Designing a minibinder against a bacterial acetyltransferase

How does a small protein cover a surface where aromatic and aliphatic side chains lie among charged and polar ones? It must bury the greasy groups without stranding the polar groups away from water. That is the problem posed by this site on bacterial [ribosomal protein bS18]-alanine N-acetyltransferase.

Target: MLIRTAIEDDLSKITLIEKRVFRFPWSTNQIKWELRSQHIALNYVMLLDDNIIGYIFTHTIDKEVQILNFAIDTPYQHKGYGEEFFSYFLDQFDEDISIILEVRKSNFSAINLYLKFGFSELGIREKYYSDGEDALVMKRKLLAHGLV

Starting binder, 74 residues: QEEELLKELPGYILAFAYLEKRPEEGKVILHITLVDEDDNPEDYAFEFDLEDKEKAREFAREVYSEVYKDFGHI

Computed backbone of the complex, before any changes:
Amino acid sequence: MLIRTAIEDDLSKITLIEKRVFRFPWSTNQIKWELRSQHIALNYVMLLDDNIIGYIFTHTIDKEVQILNFAIDTPYQHKGYGEEFFSYFLDQFDEDISIILEVRKSNFSAINLYLKFGFSELGIREKYYSDGEDALVMKRKLLAHGLV
Amino acid sequence: QEEELLKELPGYILAFAYLEKRPEEGKVILHITLVDEDDNPEDYAFEFDLEDKEKAREFAREVYSEVYKDFGHI
Repeated sequence: MLIRTAIEDDLSKITLIEKRVFRFPWSTNQIKWELRSQHIALNYVMLLDDNIIGYIFTHTIDKEVQILNFAIDTPYQHKGYGEEFFSYFLDQFDEDISIILEVRKSNFSAINLYLKFGFSELGIREKYYSDGEDALVMKRKLLAHGLV
Repeated sequence: QEEELLKELPGYILAFAYLEKRPEEGKVILHITLVDEDDNPEDYAFEFDLEDKEKAREFAREVYSEVYKDFGHI
């Protein structure tokens, strides 16, 4: 199991996973731009035996991190890989930050994961998704120092 | 003006966003670069009072939410 920063050469493999996992996948061009974004983006891939099985895309503004996309490829879902990946991602921060995301209200598995990692409900975006589903907005504040 | 931008966001890519603090002027400026389908960048700047920095963050969140609507939210 390896987790590393995403690179532009990951584009085609990420695009294939995106189309398998999401009803409304990012376009190849959107993924390309995210992989090229060096100043505000912090993007990771998770590999199993040199194969990409998941990715996380984020942007940061003024110590506030937006999780833009988080996916585990369909064959590897519900096997603990998402939890391992998210734990690694959160461990990369060594300063005080806030992390915010949107998630489908019906995605109980993802919501429970985020609750386990200390996220809480910030609000709701009504009819956020094109099929009419609401998004739950969740946030966690990370404190790098000054704790026990 | 902010509301009109939000209506136009579907189809754009958010390439860059940055908060500039100008304490001598008492201002915070949110800089946003959007990229259209032809890869042409378009820059925006939105001015806020420095005491209202959280309003600038809230607007940035709205931009992100609209640009990435329907995408990557599992």

Every structure and every effect on binding here is computed, not measured. Each variant is made from the best design so far, called the template, and compared with it.

1. Binder V35, on strand 2, rests against target W33. Suppose we introduce V35→E: what happens to binding? Result: It is predicted to weaken greatly. No reliable bound arrangement emerges, perhaps because a carboxylate is a poor replacement for a nonpolar group against the indole ring.

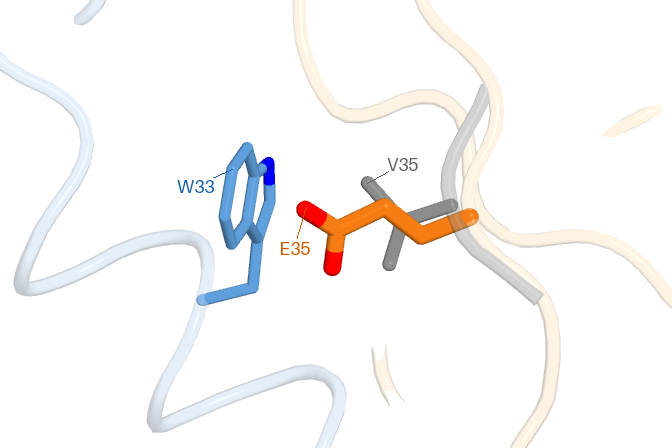
V35→E beside target W33, with the old side chain gray, the new one orange and target residues blue. Throughout, dashed lines are the polar contacts of just the one model drawn; the description keeps to bonds found in a majority of the models.

2. Binder Y64, on helix 2, hydrogen-bonds to target H59 and touches target I61, Q66 and L68. Does binding go down after Y64→R? Result: No, predicted binding goes up, and this variant becomes the template. The arginine still touches target H59 and now hydrogen-bonds to target Q66, while binder L14 gains contact with target Q30 and W33. A flexible donor may suit this polar spot, though the changes along strand 1 could also contribute.

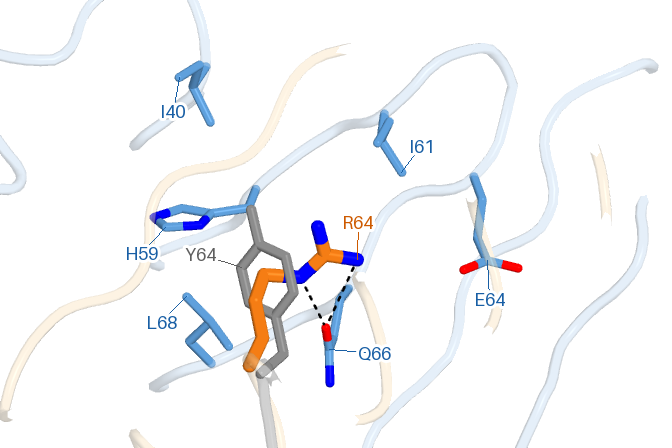
Y64→R among target H59, I61, E64, Q66 and L68.

3. Binder S65, on helix 2, hydrogen-bonds to target Q66, E102 and R125. Is S65→R a poorer binder than the template? Result: Yes, it is predicted to be far poorer. Arginine forms a salt bridge with target E102 but gives up those hydrogen bonds and approaches the positive target R125. These costs probably outweigh the bridge.

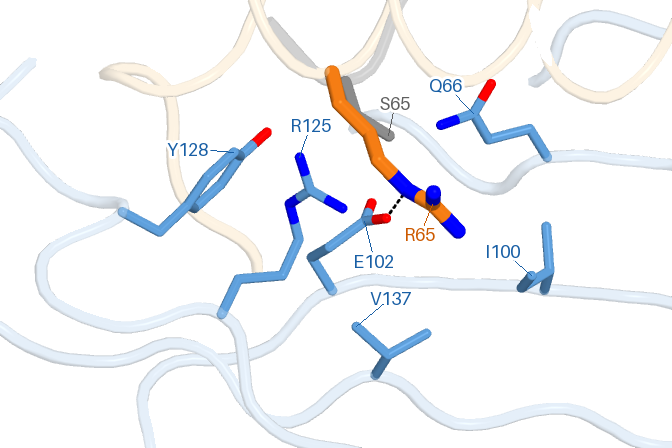
S65→R near target Q66, E102, R125 and Y128.

4. Binder F71, in the terminal loop, lies against target W26 and makes a backbone hydrogen bond to it. Is F71→Q likely to reinforce the interaction? Result: No, the modelled interaction is badly undermined. The binder shifts, and glutamine meets target L68, Y128 and Y129 instead. The aromatic contact may help hold the binder in position.

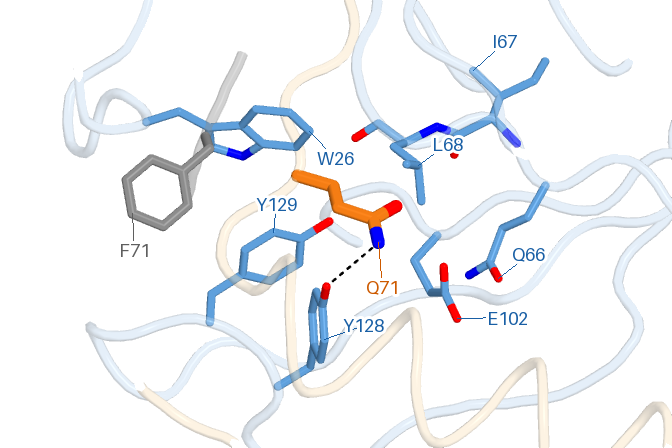
F71→Q, with the old binder overlaid on the new pose, near target W26, L68, Y128 and Y129.

5. Binder F16, on strand 1, nestles among target W33, E34, S37, I40 and H59. What is your verdict on F16→L: help, hindrance or neither? Result: A large predicted hindrance. Leucine touches only target H39, and neighboring binder L14 loses target Q30 and W33. Spanning this patch seems to require the broader ring.

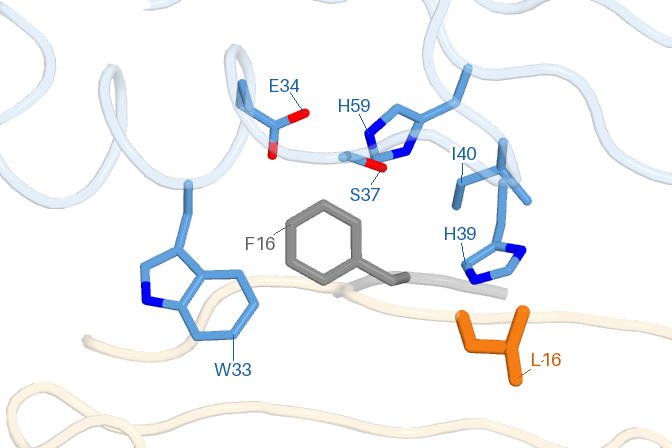
F16→L among target W33, E34, S37, H39, I40 and H59.

6. Return to binder S65 and its hydrogen bonds with target Q66, E102 and R125. What affinity change do you expect for S65→A? Result: A computed decrease. The backbone hydrogen bond to target Y128 survives, but the others vanish with the hydroxyl, suggesting that smallness alone is insufficient.

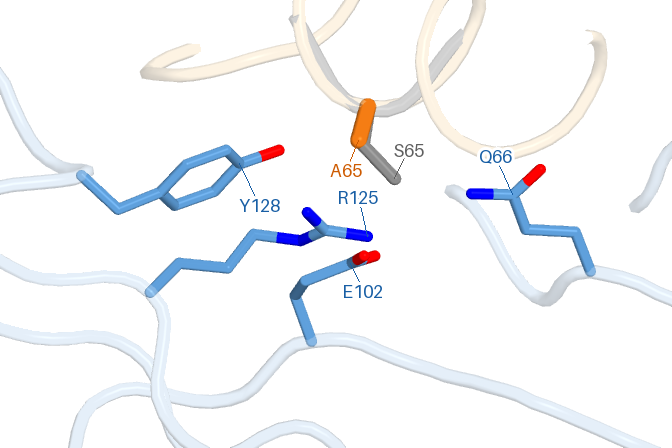
S65→A near target Q66, E102, R125 and Y128.

7. Binder V35 still contacts target W33. Suppose we introduce V35→D: how does binding respond? Result: It is expected to weaken sharply. As with glutamate, no convincing complex is found, so negative charge appears unwelcome at either side-chain length.

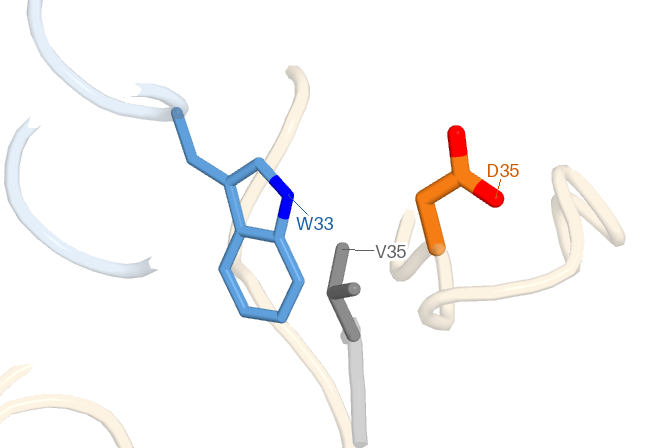
V35→D beside target W33.

8. Binder R61, on helix 2, forms a salt bridge with target E64 and leans on target I100. Does binding drop with R61→K? Result: Yes, steeply in the prediction. Lysine keeps both interactions, although packing against target E64 is lost and binder E58 now lies near that like charge. These modest differences do not readily explain so large a drop.

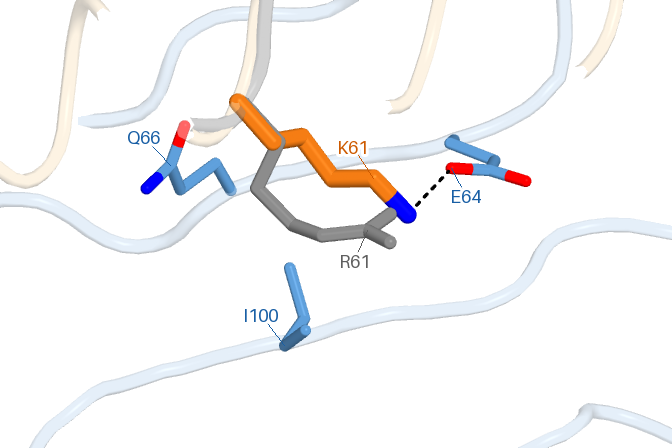
R61→K near target E64, Q66 and I100.

9. Binder K21, on strand 1, makes a salt bridge with target D62. Does K21→L bind more poorly than the template? Result: Yes, much more poorly by prediction. The binder can no longer be placed with confidence, plausibly because leucine offers the aspartate no complementary charge.

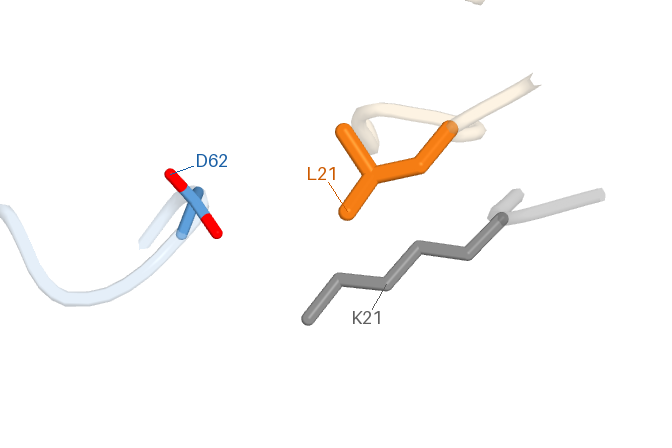
K21→L beside target D62.

10. Binder D70, in the terminal loop, touches target Y129 and hydrogen-bonds to the backbone and side chain of target S130. Would D70→L strengthen the interaction? Result: No, it is predicted to weaken it severely. Leucine merely grazes target F24 and S130, and its side chain's inability to accept hydrogen bonds is the likely cause.

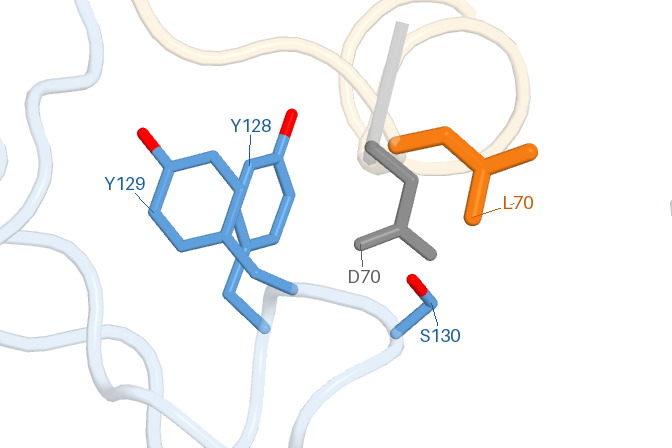
D70→L near target Y128, Y129 and S130.

11. Binder Y68, on helix 2, contacts target W26, H59 and L68 and hydrogen-bonds to target E34. Is Y68→H a help, a hindrance or neither? Result: A hindrance to modelled binding. Histidine retains only target L68, probably because the smaller ring cannot reach the other partners.

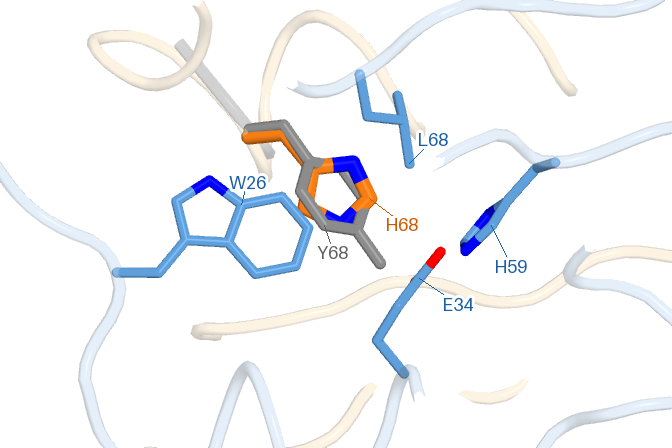
Y68→H among target W26, E34, H59 and L68.

12. Consider binder D70 again, hydrogen-bonded to target S130 and touching target Y129. How should affinity change with D70→N? Result: The expected affinity decreases. Asparagine keeps only the bond to the target S130 backbone, so the amide seems an incomplete substitute for the carboxylate.

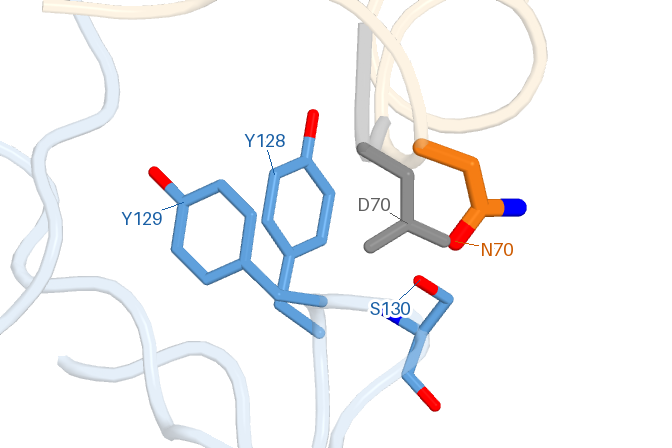
D70→N near target Y128, Y129 and S130.

13. Binder K69, on helix 2, lies against target Y128. Suppose we make K69→L: what becomes of binding? Result: It is predicted to fall a long way, with no dependable bound structure. Lysine's slender chain may fit the ring better than branched leucine, but the contacts leave the cause unsettled.

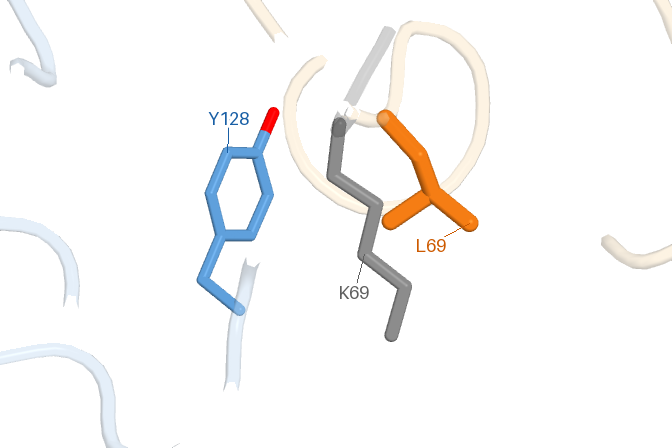
K69→L beside target Y128.

14. Binder Y68 spans target W26, E34, H59 and L68. Does binding decline after Y68→L? Result: Yes, computed binding declines. The leucine touches target W26 and L68 but loses target H59 and the hydrogen bond to target E34. Taken with histidine, this suggests that tyrosine's reach and hydroxyl are useful here.

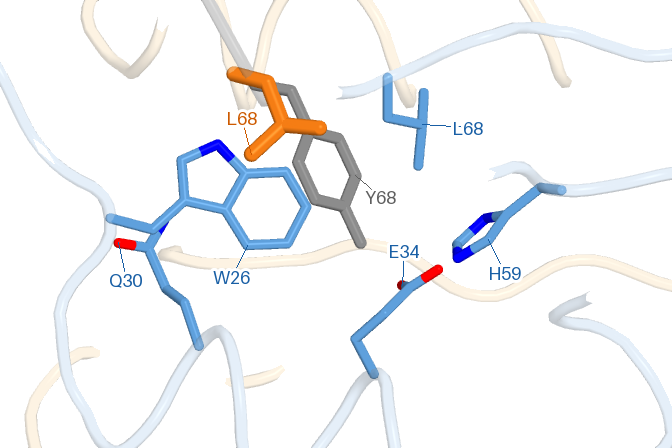
Y68→L among target W26, Q30, E34, H59 and L68.

15. Binder R57, on helix 2, touches target I61 and forms a salt bridge with target D62. Is R57→I a poorer binder than the template? Result: No, it is a better binder by prediction and becomes the template, retaining Y64→R. Isoleucine fits against target I61, D62 and E64, and binder R64 gains a salt bridge to target E64. The old bridge may be dispensable because binder K21 and K53 also pair with target D62.

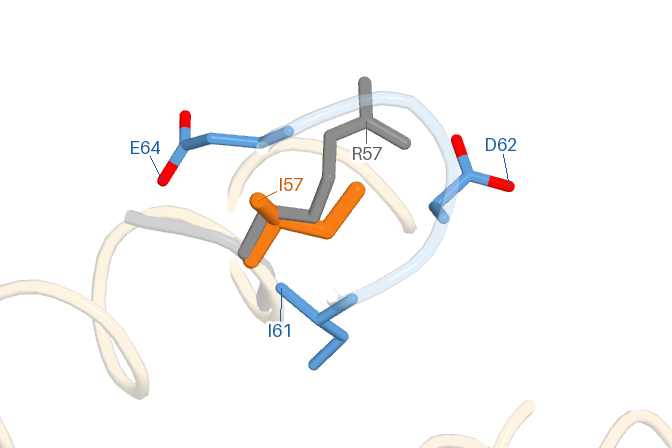
R57→I near target I61, D62 and E64.

16. Binder I74, at the chain's end, touches target F70 and makes a backbone hydrogen bond to target Y114. Is I74→D likely to reinforce the interaction? Result: No, the predicted interaction stays about level, and the mutation is not kept. Aspartate contacts target F22 instead, so the terminus can perhaps settle in different places at little cost.

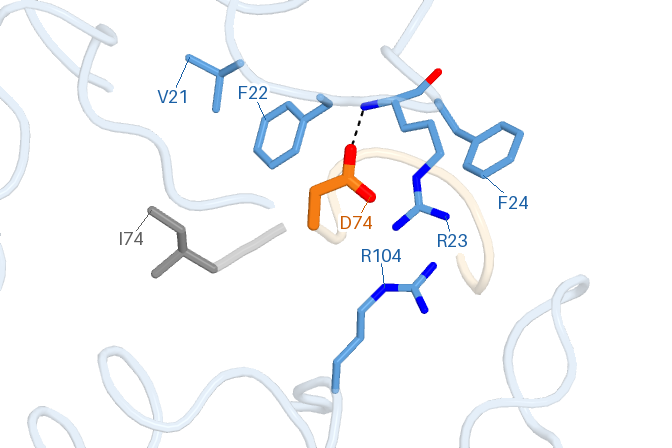
I74→D, with the old binder overlaid on the new pose, near target F22, R23, F24 and R104.

17. In the current template, binder D70 touches target S130 and hydrogen-bonds to its backbone. What is your verdict on D70→L in this setting? Result: A predicted hindrance. Leucine stays against target S130 but lacks the hydrogen bond, again pointing to a need for an acceptor.

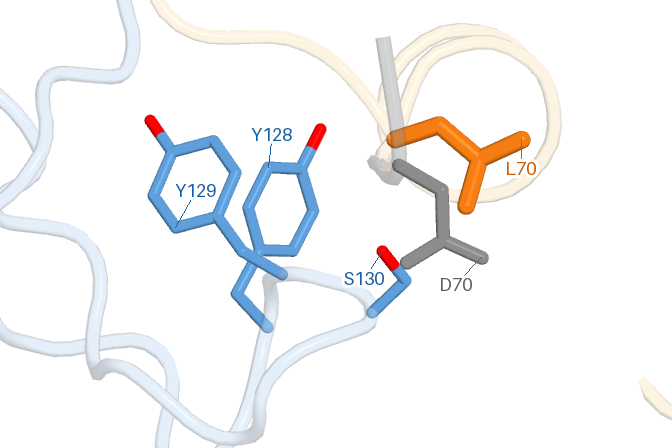
D70→L near target Y128, Y129 and S130.

18. Binder S65 still hydrogen-bonds to target Q66, E102 and R125. What affinity change do you expect from S65→R on this template? Result: A modelled decrease. Arginine again pairs with target E102 while approaching target R125, and binder R64 loses its bridge to target E64. Repulsion and lost hydrogen bonds probably remain the trouble.

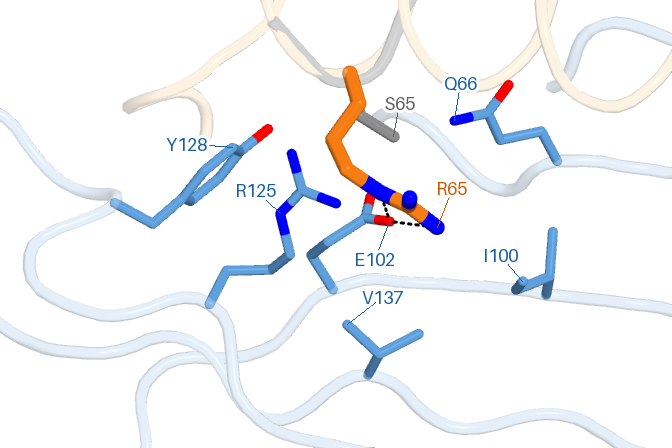
S65→R near target Q66, E102, R125 and Y128.

The best design carries Y64→R and R57→I. It is predicted to bind far better than the starting design, and its interface is modelled with confidence.

Final binder: QEEELLKELPGYILAFAYLEKRPEEGKVILHITLVDEDDNPEDYAFEFDLEDKEKAIEFAREVRSEVYKDFGHI

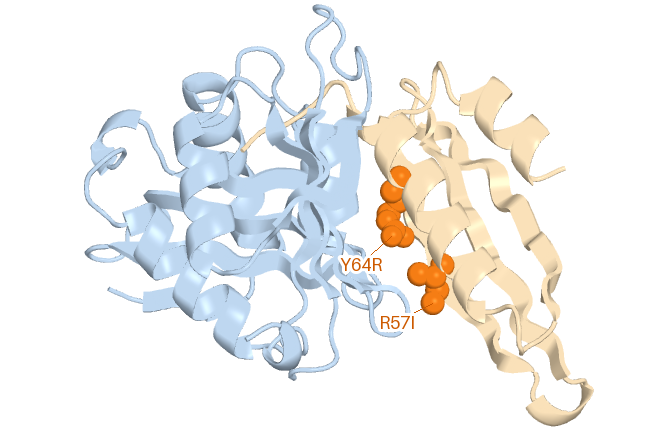
The final complex, with the target pale blue, the binder pale orange and the mutated side chains as orange spheres.

So what does this target want? Along binder helix 2, the predictions favor isoleucine at 57 against target I61, arginines at 61 and 64 paired with target E64, and serine at 65 offering its hydroxyl to target Q66, E102 and R125. They favor large aromatic rings at binder 16, 68 and 71, covering the surface around target W26, W33 and H59. They also favor keeping binder V35 against target W33, binder K21 by target D62, binder K69 on target Y128, and the binder D70 carboxylate at target S130. Binder position 74 appears more forgiving.

The predictions argue against acids beside target W33, arginine at binder 65 next to target R125, smaller replacements for the rings at binder 16, 68 and 71, and leucine at binder 21, 69 or 70. Even conservative binder mutations such as R61→K and D70→N lower predicted binding, so similar chemistry is no guarantee of a similar fit.